The binder, an antibody Fv, covered a patch of β-strands and the adjoining loops and helical turns on the positive regulator of CheA protein activity from Myxococcota. All structures and outcomes here come from computed predictions, not measurements.

Target: MSVLHVLFRVGDAEYAIAADEVLQMESYDGATPVPNAAAHVAGIVQVRGRVVPVVDLRVRFNAPVRERTIDTRVVVAQRGERAVALLVDAAREVARLAPEQLKPPPPMVAAQSAGFVRAIAQVAGRMVMLIDLDRVVGEERLDGE

Starting design: VH: QVQLQQSGAELVKPGASVKLSCKASGYTSPIFEVYWVKQRPGQGLEWIGEIISYFNLKNFNEKFKSKATLTVDKSSSTAYMQLSSLTSEDSAVYYCTREDDNIYWGQGTLVTVSA VL: DIQMTQSPASLSVSVGETVTITCRASENINNSLAWYQQKQGKSPQLLVYAASNLADGVPSRFSGSGSGTQYSLKINSLQSEDFGSYYCQHLLITPLTFGGGTKLEIK

Structure prediction before any mutation:
Amino acid sequence: MSVLHVLFRVGDAEYAIAADEVLQMESYDGATPVPNAAAHVAGIVQVRGRVVPVVDLRVRFNAPVRERTIDTRVVVAQRGERAVALLVDAAREVARLAPEQLKPPPPMVAAQSAGFVRAIAQVAGRMVMLIDLDRVVGEERLDGE
Amino acid sequence: QVQLQQSGAELVKPGASVKLSCKASGYTSPIFEVYWVKQRPGQGLEWIGEIISYFNLKNFNEKFKSKATLTVDKSSSTAYMQLSSLTSEDSAVYYCTREDDNIYWGQGTLVTVSA
Amino acid sequence: DIQMTQSPASLSVSVGETVTITCRASENINNSLAWYQQKQGKSPQLLVYAASNLADGVPSRFSGSGSGTQYSLKINSLQSEDFGSYYCQHLLITPLTFGGGTKLEIK
């Protein structure tokens, strides 16, 4: 059958993450800065008593960083035993995508995404890019430990 | 094995509200999701809307956005649909559905709106 | 919203005949399409998912085909238990709209 995916927007592009990789979604009220963090790390937030790093996907994907709106969200994703909050411009839609609907990214997309995109799908005439969470998060910089 | 058990038939007056229930069991995903379908007598199927309580998301067919309110009680695995400002056009069988390893349907709840 | 146009609206056929029902989507739905059978007074039952995969327990005389915006359900050698109504539905993105249905009646 199909697999539920959360759709989200970063800049003018649309992305997806499998719903089973998502712990929750929250509105974004800013993050506590962390000294010497990578440029794409906006800081930390507390989610239900847990300290969770915030990865700004606008920065990570080299997209425009726009002012926060009512639509701005953090998608709290699971990476192994760790949670990471993905800061995105909007996340209000879901799509149902079967594995056979996922295609490899075209070479230009693969090159421009720096490996952050593991597949694409067409959803209602729109190209949606499925992220590779491991690549987006990076090897270990977020835990700093 | 997924099972969806719906509440019993309703006879209601125009202008009133009614709240229908759909109790789900046998699913293994932590993501609780249910969608609702309307079928008037002798007519086709209309998708009403869905609730994905895990993400606090609700999506509606625009036709039903002001008619239907969707909620979930996660502790009892029960989805609810409230229909407001009832008219004769709301007389129908209402199904709850869920996609899992199959697409499961409840048995339907007949709502009859009569003066 | 993606609209589903199903035809014909009704058919009157005899046992043993072959029937084809079609469904057209207003946009590419990338095989995200289900077919249902609904017998009088019963809930719909899944026949085909992902355009061409038979659901468990569905007789092999049923088959689904198509891609993009054009899809078909075929019933070979119709049996008496196959009479009823048939619906397509896309399952890509909300609203998950249905076709208008096809009533299959005995001739």

Binder residues carry H: or L: for the heavy or light chain, each numbered sequentially, and target residues have no prefix. Each variant was built on and compared with the template, the best design up to that point.

## Variant 1: H:D100→L, H:D101→R, L:N30→L

Both aspartates only grazed M1, while L:N30 lay against Q101 and hydrogen-bonded to it through its own backbone. Per the model, these mutations probably impaired recognition, and they were dropped. No reliable pose emerged, so contacts cannot explain the loss.

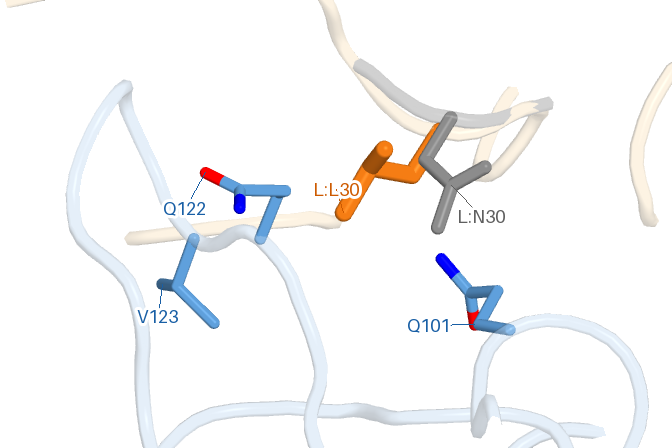
L:N30→L laid onto the template's pose, with the old side chain gray, the new one orange, and target residues Q101, Q122 and V123 blue. In every panel, a dashed line is a polar contact in that particular model; some don't hold up in repeat predictions, and the text doesn't count them.

## Variant 2: H:D101→S, L:N53→F, L:I93→L

H:D101 and L:N53 brushed M1 and E100, respectively, and L:I93 rested on V123. Predicted binding was sharply down, and the template stayed. The complex could not be placed with confidence, leaving the cause open.

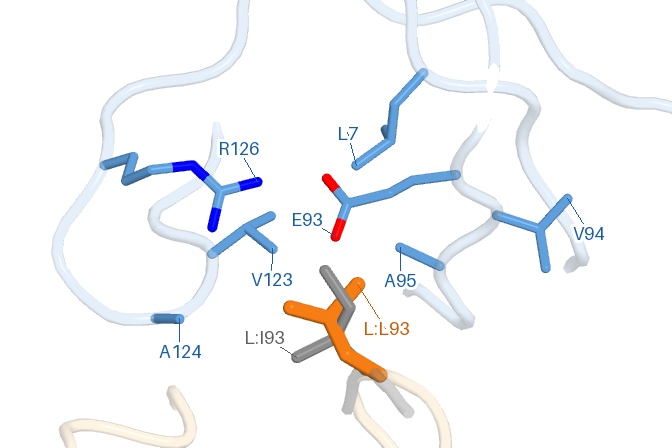
L:I93→L near L7, A95, V123 and A124.

## Variant 3: H:L57→E, L:N53→F, L:L92→V

H:L57 touched M25, L:N53 skimmed E100, and L:L92 met V123 while pairing backbones with R96. This variant was predicted to underperform the template badly and was discarded. It gave no trustworthy pose, though a carboxylate beside nonpolar M25 may have been costly. L:N53→F, shared with variant 2, was another suspect.

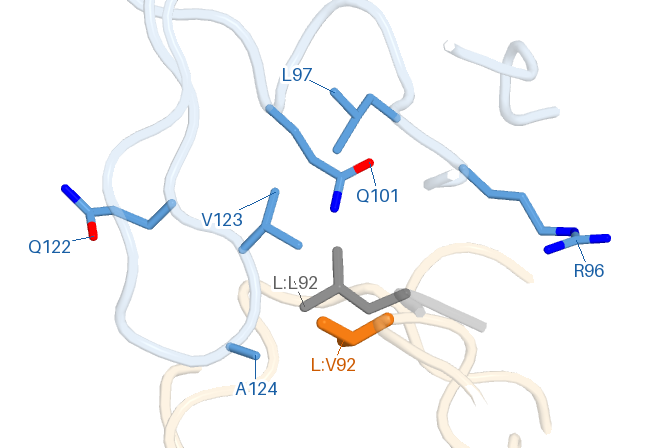
L:L92→V laid onto the template's pose, near R96 and V123.

## Variant 4: H:E33→D, H:L57→M

H:E33 formed a salt bridge with R96, and H:L57 contacted only M25. The resulting binder was modelled as about as tight as the template and was not adopted. Aspartate kept the bridge, and methionine additionally reached R92, E93 and V94. Either both mutations mattered little or their effects cancelled.

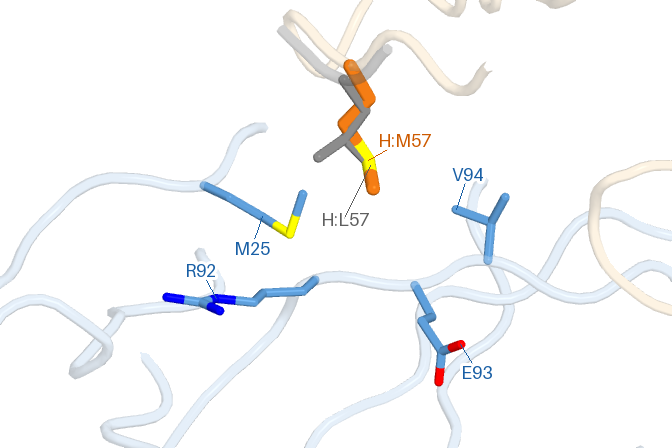
H:L57→M beside M25, R92, E93 and V94.

## Variant 5: H:F55→W, H:E99→A

H:F55 sat among V6, A19, V22 and M25, while H:E99 touched M1 and hydrogen-bonded to S2. The computed effect on binding was strongly detrimental, and neither mutation was kept. Without a dependable pose, I can only guess that tryptophan was too bulky or that alanine left a gap.

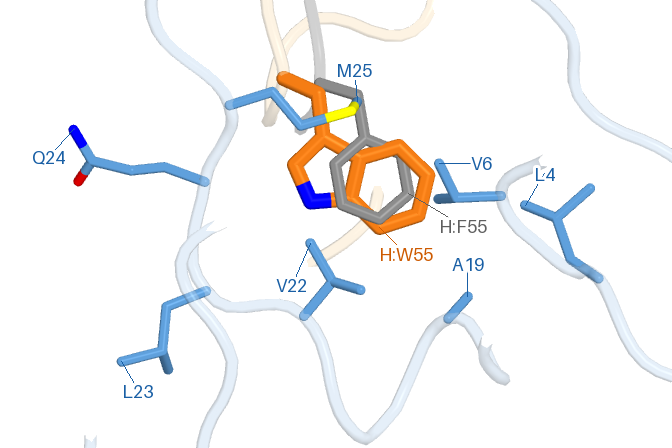
H:F55→W near V6, A19, V22 and M25.

## Variant 6: H:F55→I, H:L57→F, H:E99→Y

H:F55 and H:L57 shared the hydrophobic patch around M25, and H:E99 held M1 and S2. Per the model, the trio probably enhanced recognition, and it entered the template.

H:I55 retained V22 and made a backbone hydrogen bond with M25, whose backbone also gained a bond from H:N56. H:F57 spread over M25, R92, E93 and V94, and H:Y99 lay against R96. Moving the ring from H:55 to H:57 may have let the loop settle along the strand, although no mutation was tested alone.

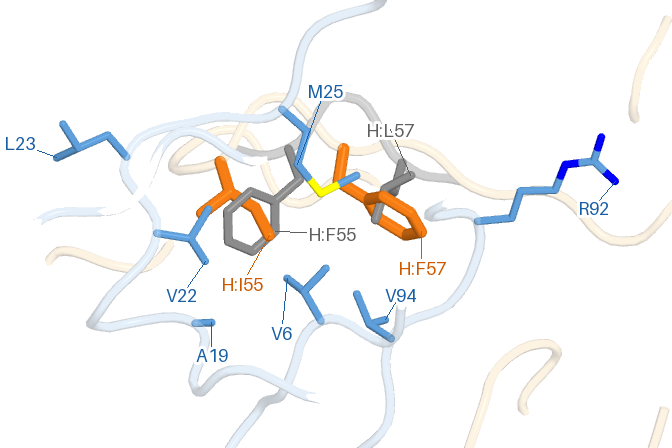
H:F55→I and H:L57→F with V22, M25, R92 and V94.

## Variant 7: L:S32→E, L:L92→Y

L:S32 had no persistent contact, while L:L92 paired backbones with R96 and touched V123 and A124. The call was a large rise in predicted binding, and both mutations were carried forward.

L:E32 hydrogen-bonded to S2 and leaned on R96. L:Y92 kept the backbone pairing and V123, and added a hydrogen bond to Q101. The longer side chains plausibly reached polar partners that the old ones could not, outweighing the loss of a salt bridge from H:E50 to R96.

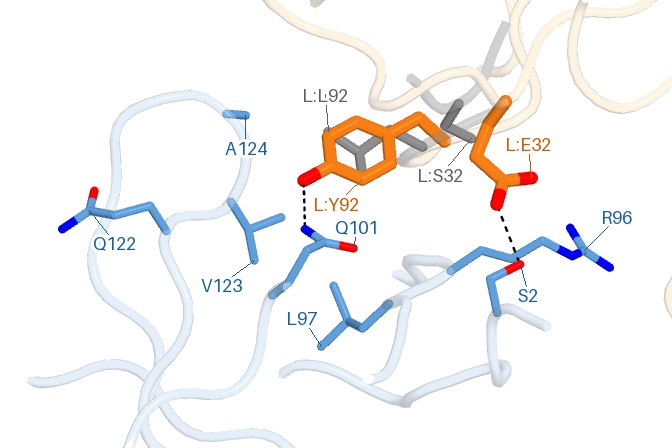
L:S32→E and L:L92→Y with S2, R96, Q101 and V123.

## Variant 8: H:I55→F, H:Y99→E, L:Y92→V

H:I55 ran along V22 to M25, H:Y99 flanked R96, and L:Y92 engaged R96, Q101 and V123. In the prediction, this binder fell far short of the template and was set aside.

H:F55 regained its hydrophobic contacts but lost the M25 backbone bond, and L:V92 kept only the backbone pairing. H:E99 formed a salt bridge with R96, apparently too little to compensate.

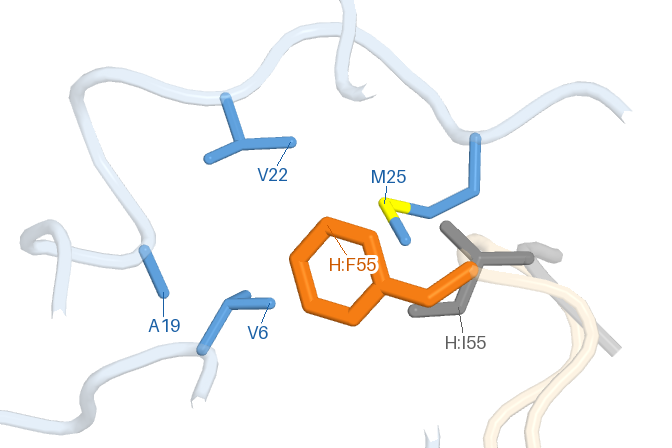
H:I55→F near V6, A19, V22 and M25, with the template laid onto the variant's pose.

## Variant 9: L:Y92→L, L:T94→V

L:Y92 reached Q101, and L:T94 made two hydrogen bonds to the V94 backbone. The result was a looser predicted binder, so the template stood.

Leucine kept R96 and V123 but lost Q101, and L:V94 scarcely met the target. Valine resembles threonine in shape but lacks its hydroxyl, so lost hydrogen bonding at either position could account for the decline.

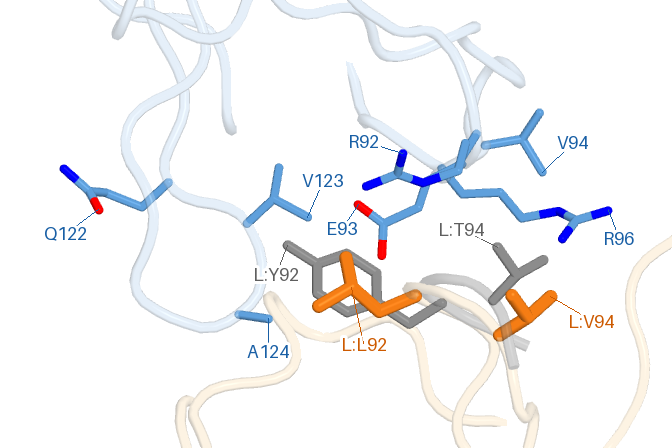
L:Y92→L and L:T94→V near V94, R96 and V123.

## Variant 10: H:I52→Y, H:Y99→Q, L:Y92→Q

H:I52 touched L4 and V94, H:Y99 covered R96, and L:Y92 spanned R96, Q101 and V123. The effect on modelled binding was severely detrimental, and nothing was retained.

H:Y52 kept the same partners, but H:Q99 hardly reached R96, and L:Q92 bonded only to the R96 backbone. Glutamine probably could not replace the broad packing surface of a ring.

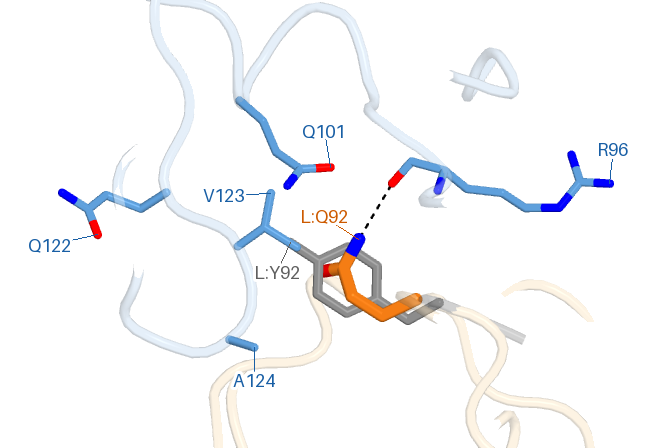
L:Y92→Q near R96, Q101 and V123.

## Variant 11: H:E33→Q, H:N56→R, H:F57→L

H:E33 touched L4 and paired with the charge of R96, H:N56 grazed M25, and H:F57 covered V6, M25, A91, R92 and V94. Per the model, recognition was probably much impaired, and the template was unchanged.

The salt bridge became a hydrogen bond, H:R56 approached the likewise positive R48, and H:L57 lost A91. Poorer electrostatics seems the likeliest cause, perhaps compounded by thinner packing.

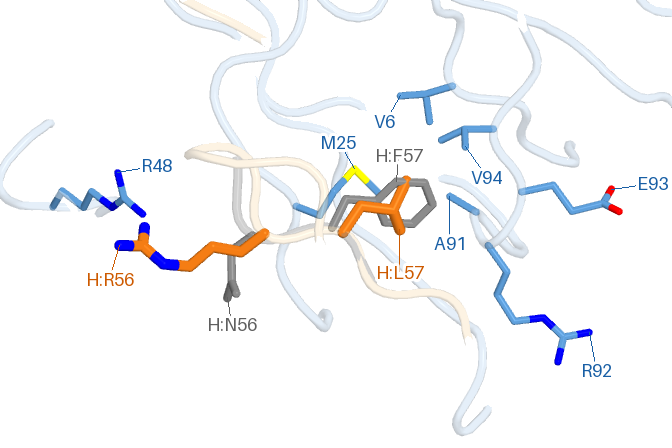
H:N56→R and H:F57→L with M25, R48, A91 and V94.

## Variant 12: H:Y54→Q, L:I29→V, L:L96→Y

The backbone of H:Y54 hydrogen-bonded to R48, and neither light-chain residue had a lasting contact. Predicted binding was up, and all three mutations joined the template.

L:Y96 hydrogen-bonded to R96, H:Q54 only skimmed L23 and R48, and L:V29 stayed off the target. Elsewhere, H:I31 picked up A19 and D20, and H:N56 regained the M25 backbone. The new bond to R96 is an attractive explanation, but it was not isolated.

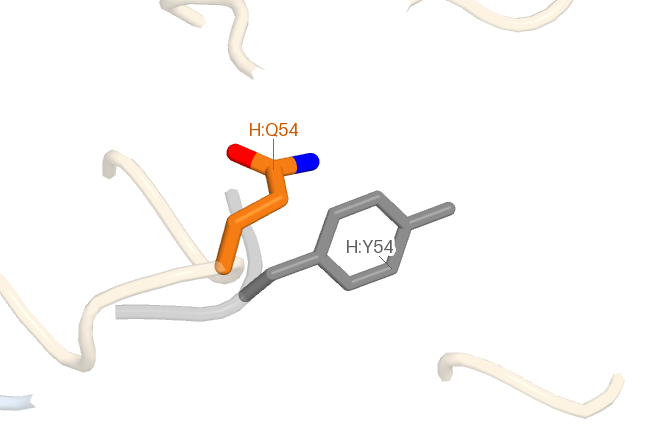
H:Y54→Q, with no target residue near enough to draw.

## Variant 13: H:Y99→R, L:E32→A

Both old residues lay against R96, and L:E32 also bonded to S2. This binder was computed to trail the template by a wide margin and was dropped.

H:R99 put positive charge beside R96, alanine lost both contacts, and L:Y96 lost its hydrogen bond. Adding a cation while removing an acid probably made the site inhospitable to the target's arginine.

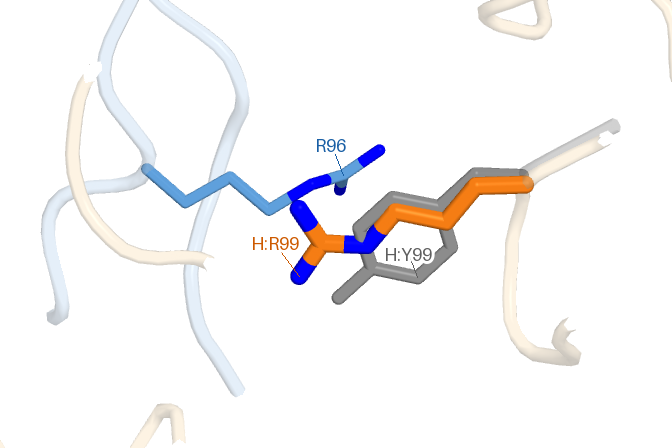
H:Y99→R beside R96.

## Variant 14: H:Y99→I, L:E32→Q, L:Y92→R

All three old residues contacted R96, with L:E32 also holding S2 and L:Y92 reaching Q101, Q122 and V123. The model gave a much looser binder, which was not kept.

L:Q32 and L:R92 preserved the hydrogen bonds, but L:R92 no longer packed against R96 or V123, and H:I99 made only glancing contact with R96. Lost aromatic packing and a more positive charge may both have contributed.

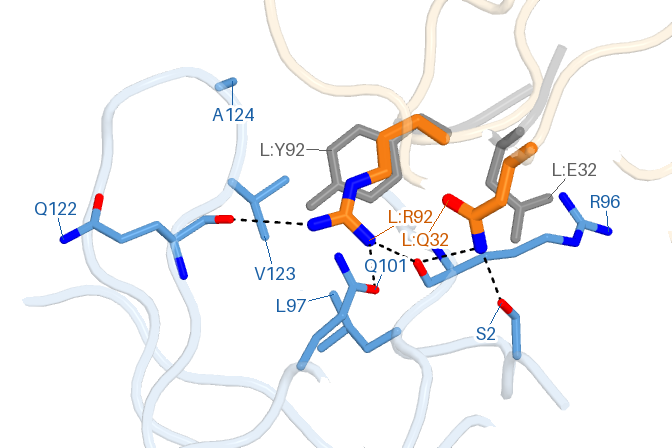
L:E32→Q and L:Y92→R with S2, R96, Q101 and Q122.

## What the target wants

The best design was variant 12, which included the mutations of variants 6 and 7 and was predicted to bind far better than the start.

Final design: VH: QVQLQQSGAELVKPGASVKLSCKASGYTSPIFEVYWVKQRPGQGLEWIGEIISQINFKNFNEKFKSKATLTVDKSSSTAYMQLSSLTSEDSAVYYCTRYDDNIYWGQGTLVTVSA VL: DIQMTQSPASLSVSVGETVTITCRASENVNNELAWYQQKQGKSPQLLVYAASNLADGVPSRFSGSGSGTQYSLKINSLQSEDFGSYYCQHLYITPYTFGGGTKLEIK

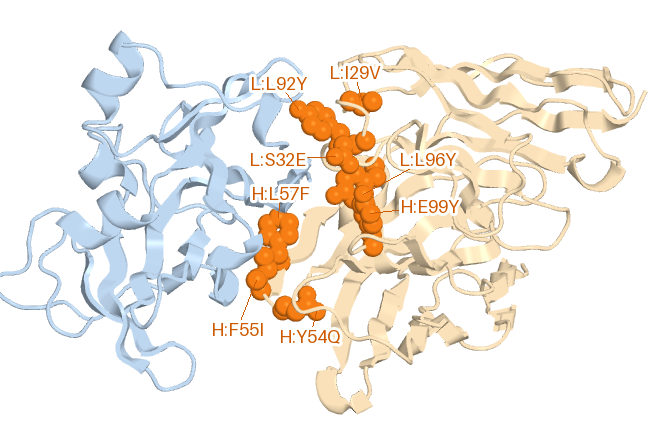
The final complex, with the target pale blue, the binder pale orange and the mutated side chains as orange spheres.

The predictions favored surrounding R96 with acids at H:33 and L:32 and tyrosines at H:99, L:92 and L:96, with L:E32 also reaching S2 and L:Y92 reaching Q101 and V123. On the hydrophobic patch around M25, they favored isoleucine at H:55 together with phenylalanine at H:57. Backbone hydrogen bonds tied H:I55 to M25, L:Y92 to R96 and L:T94 to V94, the last apparently helped by the threonine hydroxyl.

They disfavored positive charge near R96 or R48, neutralizing those two acids, and replacing the tyrosines at H:99 and L:92. Because mutations always came in groups, these preferences are firmer for the combinations than for any single residue.